The target is a Roadblock/LC7 domain-containing protein, a compact fold of helices around a β-sheet.

Target sequence: MSEINLNLDTVLDTLIKELGDGVYFILITSENGAVIKSHISEEFNKTSIGLNMSQLYELAEEISSDVGIHSPDFTIIHSDNFYIISVKVLNRVIILLTEDQVSFTKIFEIINNSIITN

Its binding site combines an exposed edge of that sheet, the loop leading into it, and a helix on either side. The binder is a 74-residue minibinder.

Starting sequence: SKIYIYFFYIINIKESGMSAEELRAAHAAAARARGFPTELTEEQQAINDEIDDYFKRVLGDDVVVFVLQIVIDV

Backbone model:
Amino acid sequence: MSEINLNLDTVLDTLIKELGDGVYFILITSENGAVIKSHISEEFNKTSIGLNMSQLYELAEEISSDVGIHSPDFTIIHSDNFYIISVKVLNRVIILLTEDQVSFTKIFEIINNSIITN
Amino acid sequence: SKIYIYFFYIINIKESGMSAEELRAAHAAAARARGFPTELTEEQQAINDEIDDYFKRVLGDDVVVFVLQIVIDV
């Protein structure tokens, strides 16, 4: 009897530890954008960010349907010296605001290592 | 100034029934038909290659990572 889950506390704590000053916020949301866990200062509107990223995925679904493929697995927004990284994993979305020198491989490794089989 | 939005797709080549080259060509044609850029800068290509290499290591050589980009001038 095996179940595959994302350990939300582990992924959040590990991202904070490994990315350090290179990450400005982390959100973990449901697929519809509802915030479940967060590492974010009050100056950011976490509810608005979660909802807007969900809407971006809905737009991407329309584009993906036109190409005949599934929805995006992850999204990167690059503006100025920042990335907004959104990764769809299992039934969750992890959203990060990072500096533009961040390692994508490190982020994916942390997320992958936080997936557990019960 | 510009805002770049990248949509990344992890696609299993065996499930598609197409080679990696055929998938890349189909992706480029679909992007071109919708007015999306089909060319990446050297920096953007390096990022795509890094991510593609990572997922090939984790999931095997039957996967390929594709990117569609949208560029917004502000």
């Amino acid at each position: 009897m095996s179940e595959i889950n994302l350990n939300l506390d582990t992924v959040l704590d590990t991202l904070i530890k490994e990315l350090g000053d290179g990450v400005y916020f982390i959100l973990i949301t449901s697929e519809n954008g509802a915030v479940i866990k967060s590492h974010i200062s009050e100056e950011f509107n976490k509810t608005s960010i979660g909802l807007n990223m969900s809407q971006l995925y809905e737009l991407a679904e329309e584009i993906s349907s036109d190409v005949g493929i599934h929805s995006p697995d992850f999204t990167i927004i690059h503006s100025d010296n920042f990335y907004i990284i959104s990764v769809k994993v299992l039934n969750r979305v992890i959203i990060l605001l990072t500096e533009d020198q961040v390692s994508f491989t490190k982020i994916f490794e942390i997320i992958n290592n936080s997936i557990i089989t019960n | 100034s510009k805002i770049y939005i990248y949509f990344f797709y992890i696609i299993n080549i065996k499930e598609s029934g197409m080679s990696a080259e055929e998938l890349r060509a189909a992706h480029a044609a679909a992007a071109r038909a919708r007015g999306f850029p089909t060319e990446l800068t050297e920096e953007q290509q390096a990022i795509n290659d890094e991510i593609d290499d990572y997922f090939k290591r984790v999931l095997g050589d039957d996967v390929v990572v594709f990117v569609l980009q949208i560029v917004i001038d502000v």

The binder's first strand pairs with the target's sheet edge through backbone hydrogen bonds, from Asp73 to His78. On one side, its first helix meets target Asp66 and Ile69. On the other, its second helix covers target Phe74, Phe104 and Phe108.

All structures and effects on binding here are computed predictions, not laboratory measurements. Each design is made from, and compared with, the best so far, called the incumbent.

We begin with Glu50Trp + Arg57Met, in the binder's second helix. Glu50 hydrogen-bonds to target Thr105, which Arg57 only grazes. The pair appears highly detrimental to predicted binding. Trp50 lies against target Phe104 and Thr105 without the hydrogen bond, and Met57 makes no lasting contact. Losing the polar contact may matter, but the two edits cannot be separated.

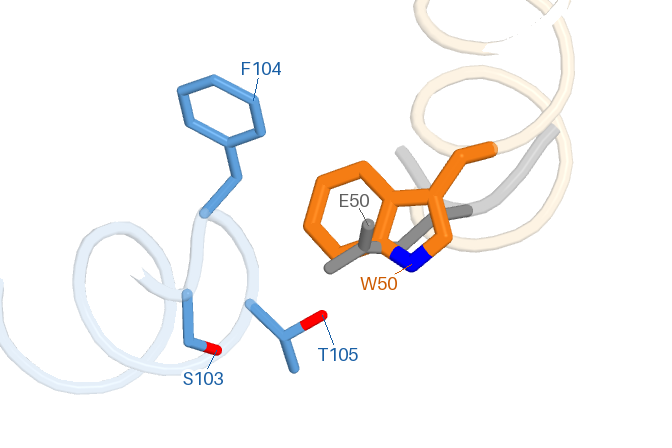
Glu50Trp, with the old side chain gray, the new one orange, and target Ser103, Phe104 and Thr105 blue. Dashes in these pictures mark polar contacts in a single prediction; only those that persist from model to model count as bonds in the text.

Ile5Met + Tyr6Ile alters the first strand. Ile5 touches target Leu56 and Ile77, while Tyr6 meets target Ile76 with both backbone and side chain. Modelled binding after these edits is much weaker. Met5 keeps the same partners. Ile6 adds a backbone bond to target Thr75 but loses the side-chain contact with Ile76, and the start of the strand lets go of target His78 and Ser79. This suggests that side chains help hold the backbone pairing in place.

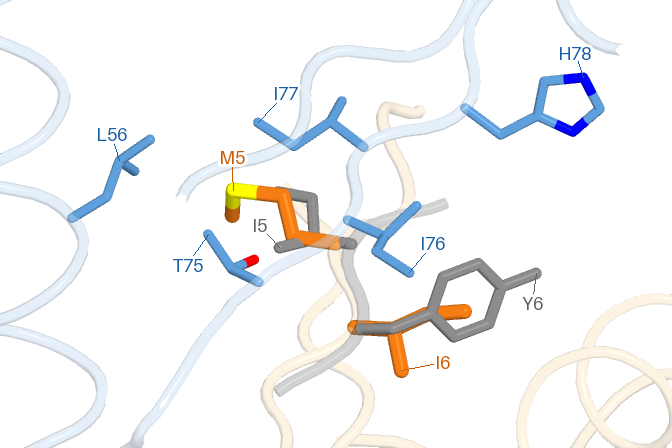
Ile5Met + Tyr6Ile beside target Leu56 and Thr75 through His78.

Tyr6Asn + Tyr54Val replaces the tyrosine on target Ile76 and a second-helix tyrosine resting on target Thr105, Phe108 and Glu109. The pair seems to diminish predicted affinity sharply. The binder shifts: Asn6 now pairs with target His78, binder Phe8 takes over Ile76, and Val54 meets target Phe104. The strand has slipped by two residues, perhaps because backbone bonds alone do little to specify one register.

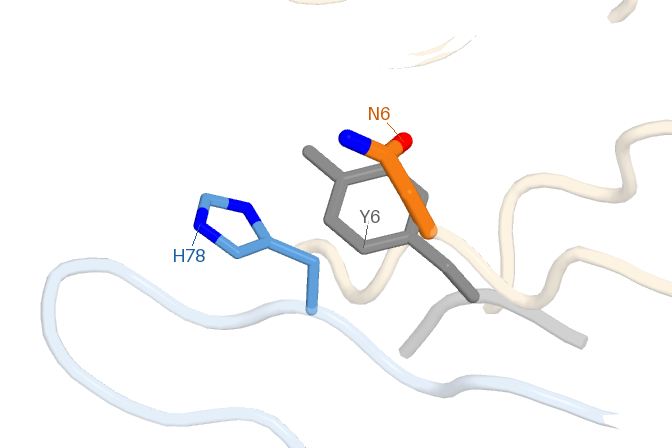
Tyr6Asn near target His78, with the old binder laid onto the new pose.

In Tyr4His + Tyr54Met, first-strand Tyr4 starts out paired with target His78, and Tyr54 again spans Thr105, Phe108 and Glu109. The binder is expected to show a large loss in affinity relative to the incumbent. His4 preserves the backbone bond, while Met54 retains only Phe108. Reduced coverage of the target helix is a plausible cause, though His4 may contribute.

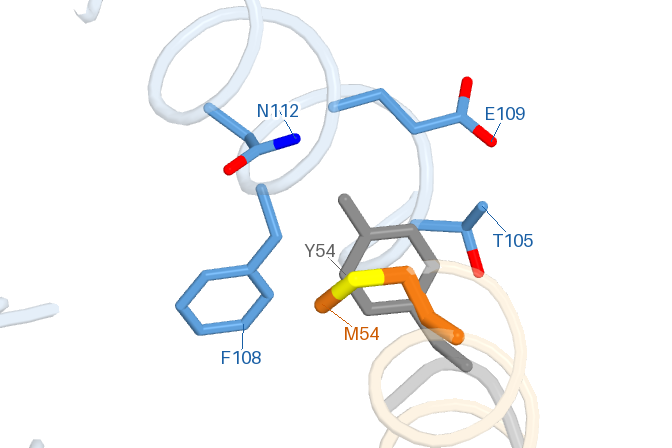
Tyr54Met beside target Thr105, Phe108, Glu109 and Asn112.

Ala33Lys changes a first-helix residue with no persistent target contact. It appears inconsequential for predicted binding, and the incumbent stays. Lys33 finds no partner either, which probably explains the tolerance.

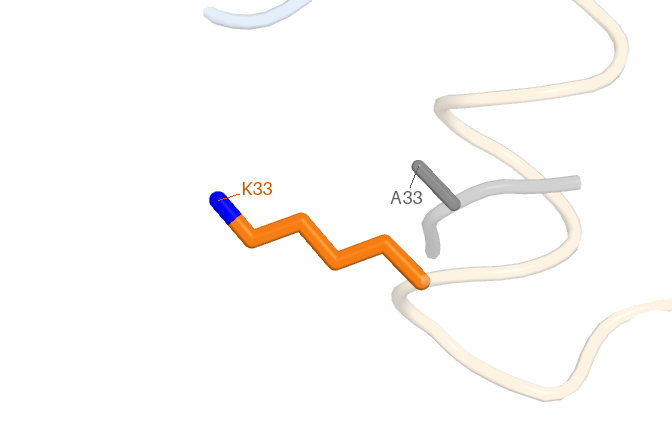
Ala33Lys, with no target residue near enough to draw.

Glu50Arg reverses the charge of the residue bonded to target Thr105. Computed binding after this edit is far weaker. The binder can no longer be placed reliably, so there are no new contacts to interpret. Glutamate can accept hydrogen bonds near the start of the target helix, a role for which arginine, like tryptophan, seems poorly suited.

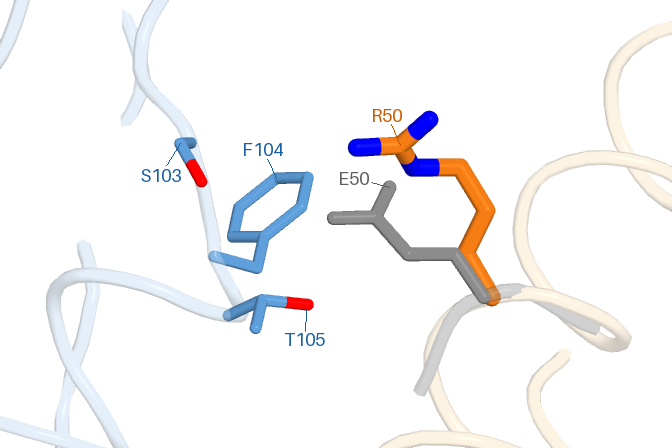
Glu50Arg laid onto the earlier pose, near target Ser103, Phe104 and Thr105.

Leu68Arg sits in the second strand, where leucine touches target Ile63. The edit seems to diminish predicted affinity. Arg68 still reaches Ile63, but a long, charged side chain is probably a poorer neighbor for this nonpolar surface.

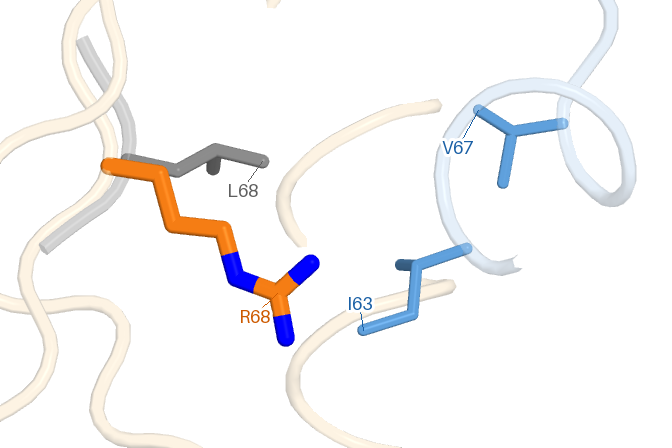
Leu68Arg beside target Ile63 and Val67.

Tyr4Trp + Ile47Thr changes the strand residue paired with target His78 and a second-helix residue touching target Phe104. The binder is expected to roughly match the incumbent in affinity, and the edits are not kept. Both contacts survive. Position 4 binds through its backbone, which may explain why another aromatic side chain serves.

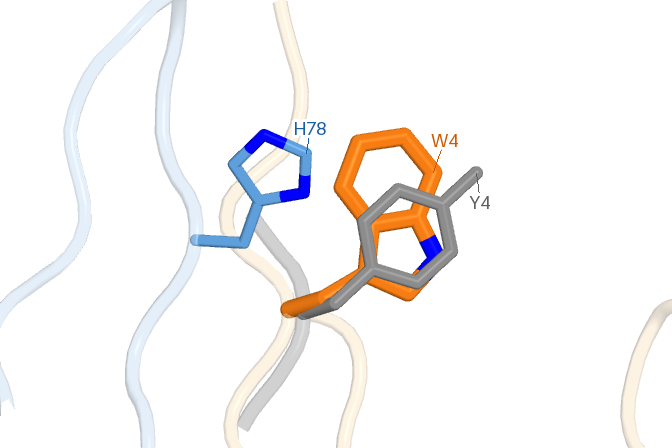
Tyr4Trp beside target His78.

Phe8Lys + Tyr54Lys exchanges two rings for charges. First-strand Phe8 pairs with target Asp73 and Phe74 and nestles against Phe74 and Ile76, while Tyr54 covers the Phe108 region. The pair appears severely detrimental to modelled binding. No dependable pose emerges. Burying lysine against hydrophobic residues is generally costly, and either edit could be responsible.

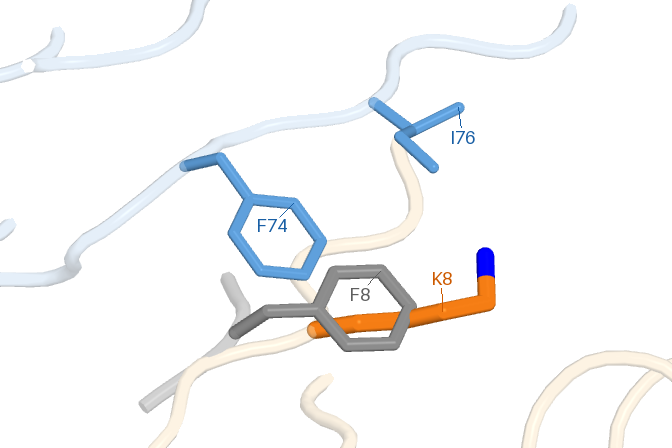
Phe8Lys laid onto the earlier pose, beside target Phe74 and Ile76.

Tyr9Val changes a first-strand residue that hydrogen-bonds to target Ser64 and lines the loop from Ile69 to Pro72. Predicted binding afterward is about the same, so tyrosine stays. Val9 touches only Ile69 and His70, while binder Glu50 gains bonds to the target backbone at Phe104 and Thr105. Either those compensate, or the Ser64 bond contributes little.

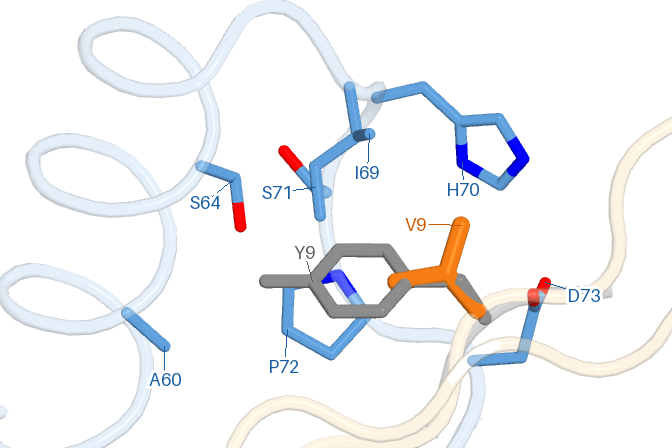
Tyr9Val beside target Ser64 and the Ile69 to Pro72 loop.

Ser19Thr + Ala26Lys alters a loop and the first helix, where neither residue holds a target contact. The pair seems to enhance predicted affinity and becomes the incumbent. The new residues also stay off the target. Binder Arg34 trades its salt bridge with target Asp66 for contact with Val67, and binder Glu50 engages target Phe104, including its backbone. Any benefit is presumably indirect.

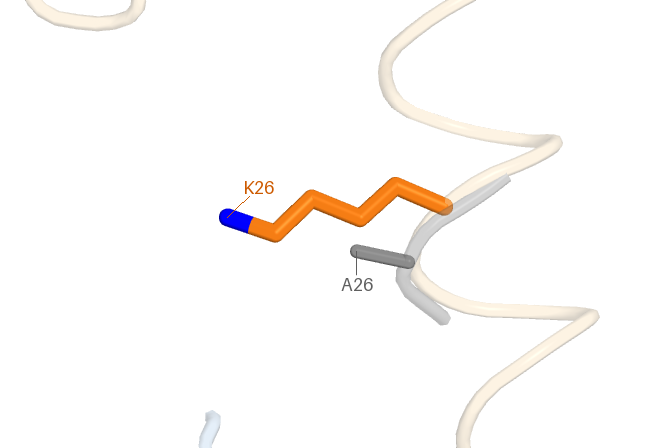
Ala26Lys, with no target residue close enough to show.

Leu59Tyr changes a second-helix residue that has no regular partner on the target. The binder is expected to gain affinity over the incumbent, and the edit is carried forward. Tyr59 has no such partner either, and binder Tyr54 loses its contact with target Thr105. The contacts do not explain this gain.

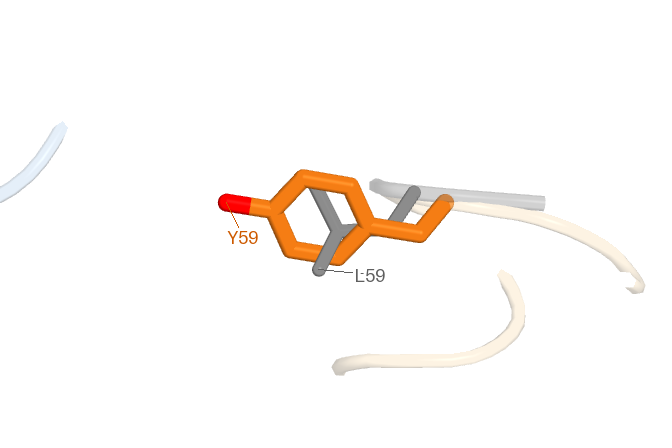
Leu59Tyr, with no target residue within drawing range.

Leu68Phe revisits the second strand, where leucine now only brushes target Ile63. It appears detrimental to computed binding. Phe68 reaches target Val67 and Ile69, but binder Phe66 loses its own contact with Ile69. Taken with the arginine result, this suggests that the position prefers leucine to larger side chains.

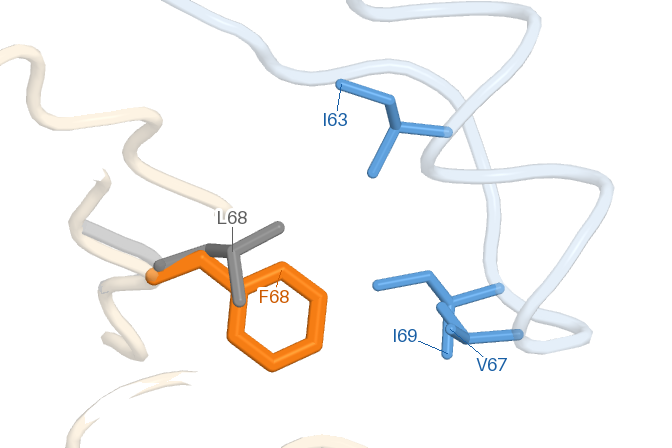
Leu68Phe beside target Ile63, Val67 and Ile69.

Phe7Ile replaces a first-strand ring lodged among target Leu56, Ala60, Ile63, Pro72 and Thr75. Modelled binding after the edit is weaker. Ile7 no longer reaches Leu56 or Ile63. Hydrophobicity alone seems insufficient here, since the side chain must also span the pocket.

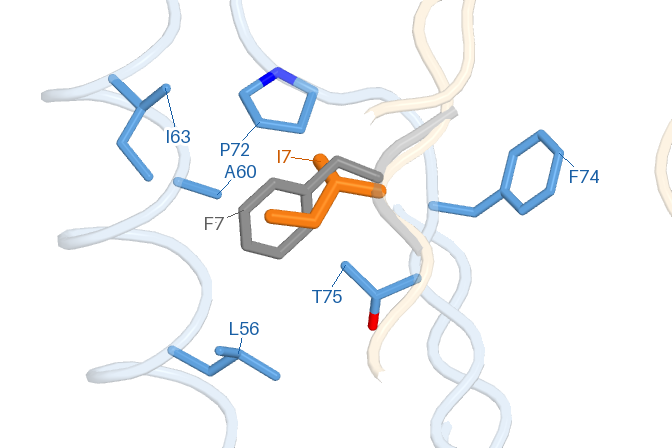
Phe7Ile among target Leu56, Ala60, Ile63, Pro72 and Thr75.

In Ile10Lys + Tyr54Leu, first-strand Ile10 initially makes backbone hydrogen bonds to target His70 and Asp73, and Tyr54 touches target Phe108 and Glu109. The pair seems to diminish predicted affinity greatly. Lys10 keeps Asp73 but loses His70, while Leu54 touches Thr105 and Phe108. Binder Val58 and Tyr59 gain contact with Phe108, but binder Ile51 and Phe55 lose Phe108 and Phe74, respectively. The second helix may sit less well, although Lys10 could share the blame.

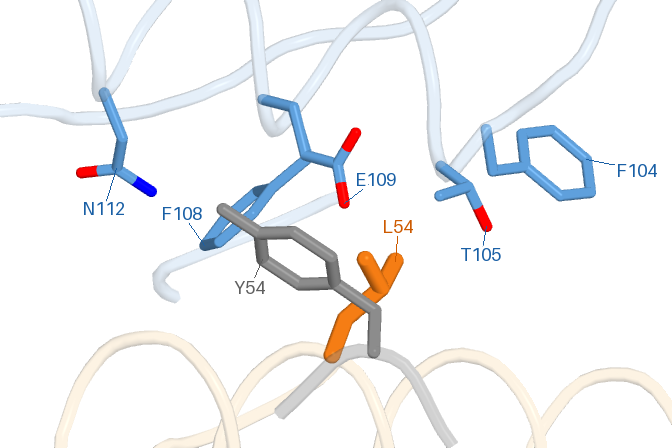
Tyr54Leu beside target Phe104, Thr105, Phe108 and Glu109.

Tyr6Phe removes only a hydroxyl from the strand residue lying against target Ile76. The binder is predicted to lose affinity relative to the incumbent. Phe6 keeps both the backbone pairing and the side-chain contact. The hydroxyl apparently matters, but the contacts do not reveal why.

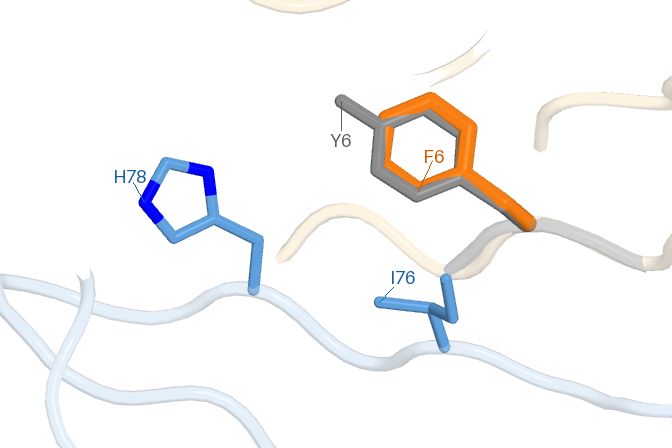
Tyr6Phe beside target Ile76 and His78.

Tyr9Phe + Ile11Arg changes the first strand where Tyr9 meets target Ser64 and the adjoining loop, and Ile11 skims target His70. The pair appears detrimental to predicted binding. Phe9 keeps the loop contacts without the Ser64 bond, and Arg11 forms a salt bridge with target Asp73. Binder Arg34 regains its salt bridge with target Asp66 but leaves that residue's backbone and Val67. Because Val9 lost the Ser64 bond harmlessly in an earlier incumbent, Arg11 or the rearrangement may be the cause.

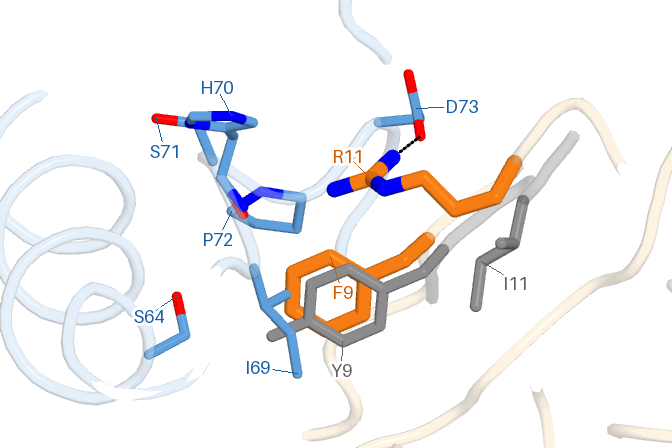
Tyr9Phe + Ile11Arg beside target Ser64 and Ile69 through Asp73.

Tyr54Val, on its own, replaces the ring against target Phe108 and Glu109. Computed binding afterward is weaker. Val54 touches Thr105 and Phe108, and binder Val58 reaches target Asn112, but binder Ile51 loses Phe108. A small, β-branched residue probably covers this surface less well and is less suited to a helix.

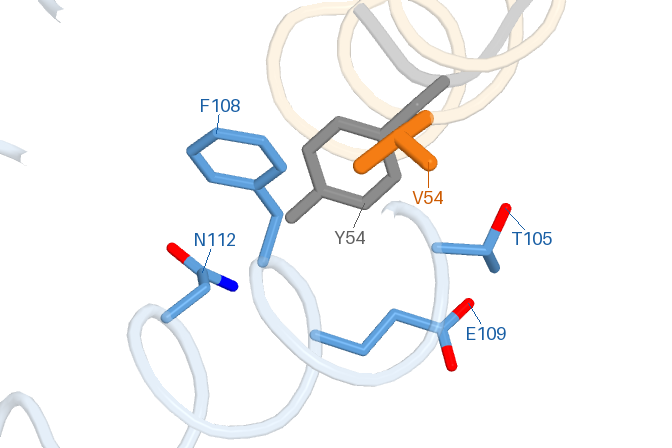
Tyr54Val beside target Thr105, Phe108, Glu109 and Asn112.

Met18Lys + Asn48Tyr changes a loop residue and a second-helix residue, neither in sustained contact with the target. The pair seems to enhance modelled affinity and is kept. Neither new residue gains a target partner, and binder Phe66 loses target Ile69, so the contacts leave the improvement unexplained.

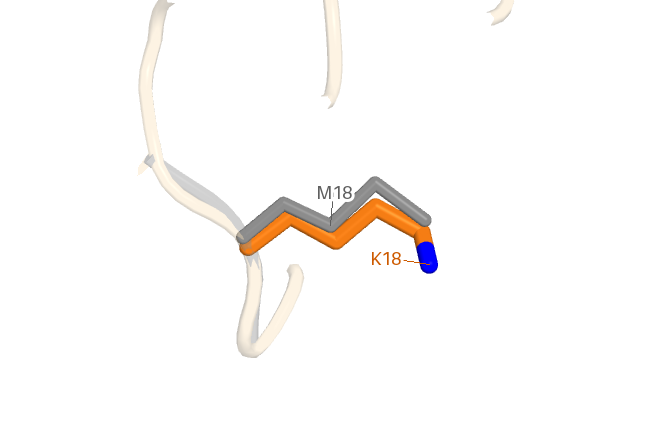
Met18Lys, with no target residue near enough to appear.

The best design overall is Met18Lys + Ser19Thr + Ala26Lys + Asn48Tyr + Leu59Tyr. It is predicted to bind far better than the start, with a confidently modelled interface.

Final sequence: SKIYIYFFYIINIKESGKTAEELRAKHAAAARARGFPTELTEEQQAIYDEIDDYFKRVYGDDVVVFVLQIVIDV

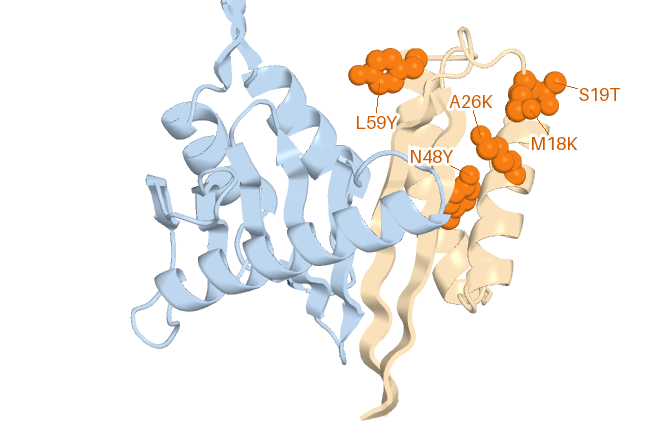
The whole final complex, with the target pale blue, the binder pale orange, and side chains that differ from the start as orange spheres.

The predictions favor a binder that extends the target's sheet and covers the hydrophobic surfaces on both sides. On the binder's strand, they favor tyrosine at 6 and a ring large enough to fill the pocket at 7. Phenylalanine at 8 probably belongs with them, although it is never edited alone. On the second helix, they favor a hydrogen-bond acceptor, glutamate, at 50 and a broad tyrosine at 54, alongside the unedited Ile51 and Phe55 on the target's phenylalanines. Leucine is preferred at binder position 68, while 4, 9 and 47 tolerate some change.

The predictions argue against shrinking the rings at 6, 7 and 54, placing positive charge at 50 or against hydrophobic patches, and assuming that an added salt bridge will help. Every predicted gain comes from positions without steady target contact, so the favored course is to preserve the interface and vary the scaffold around it.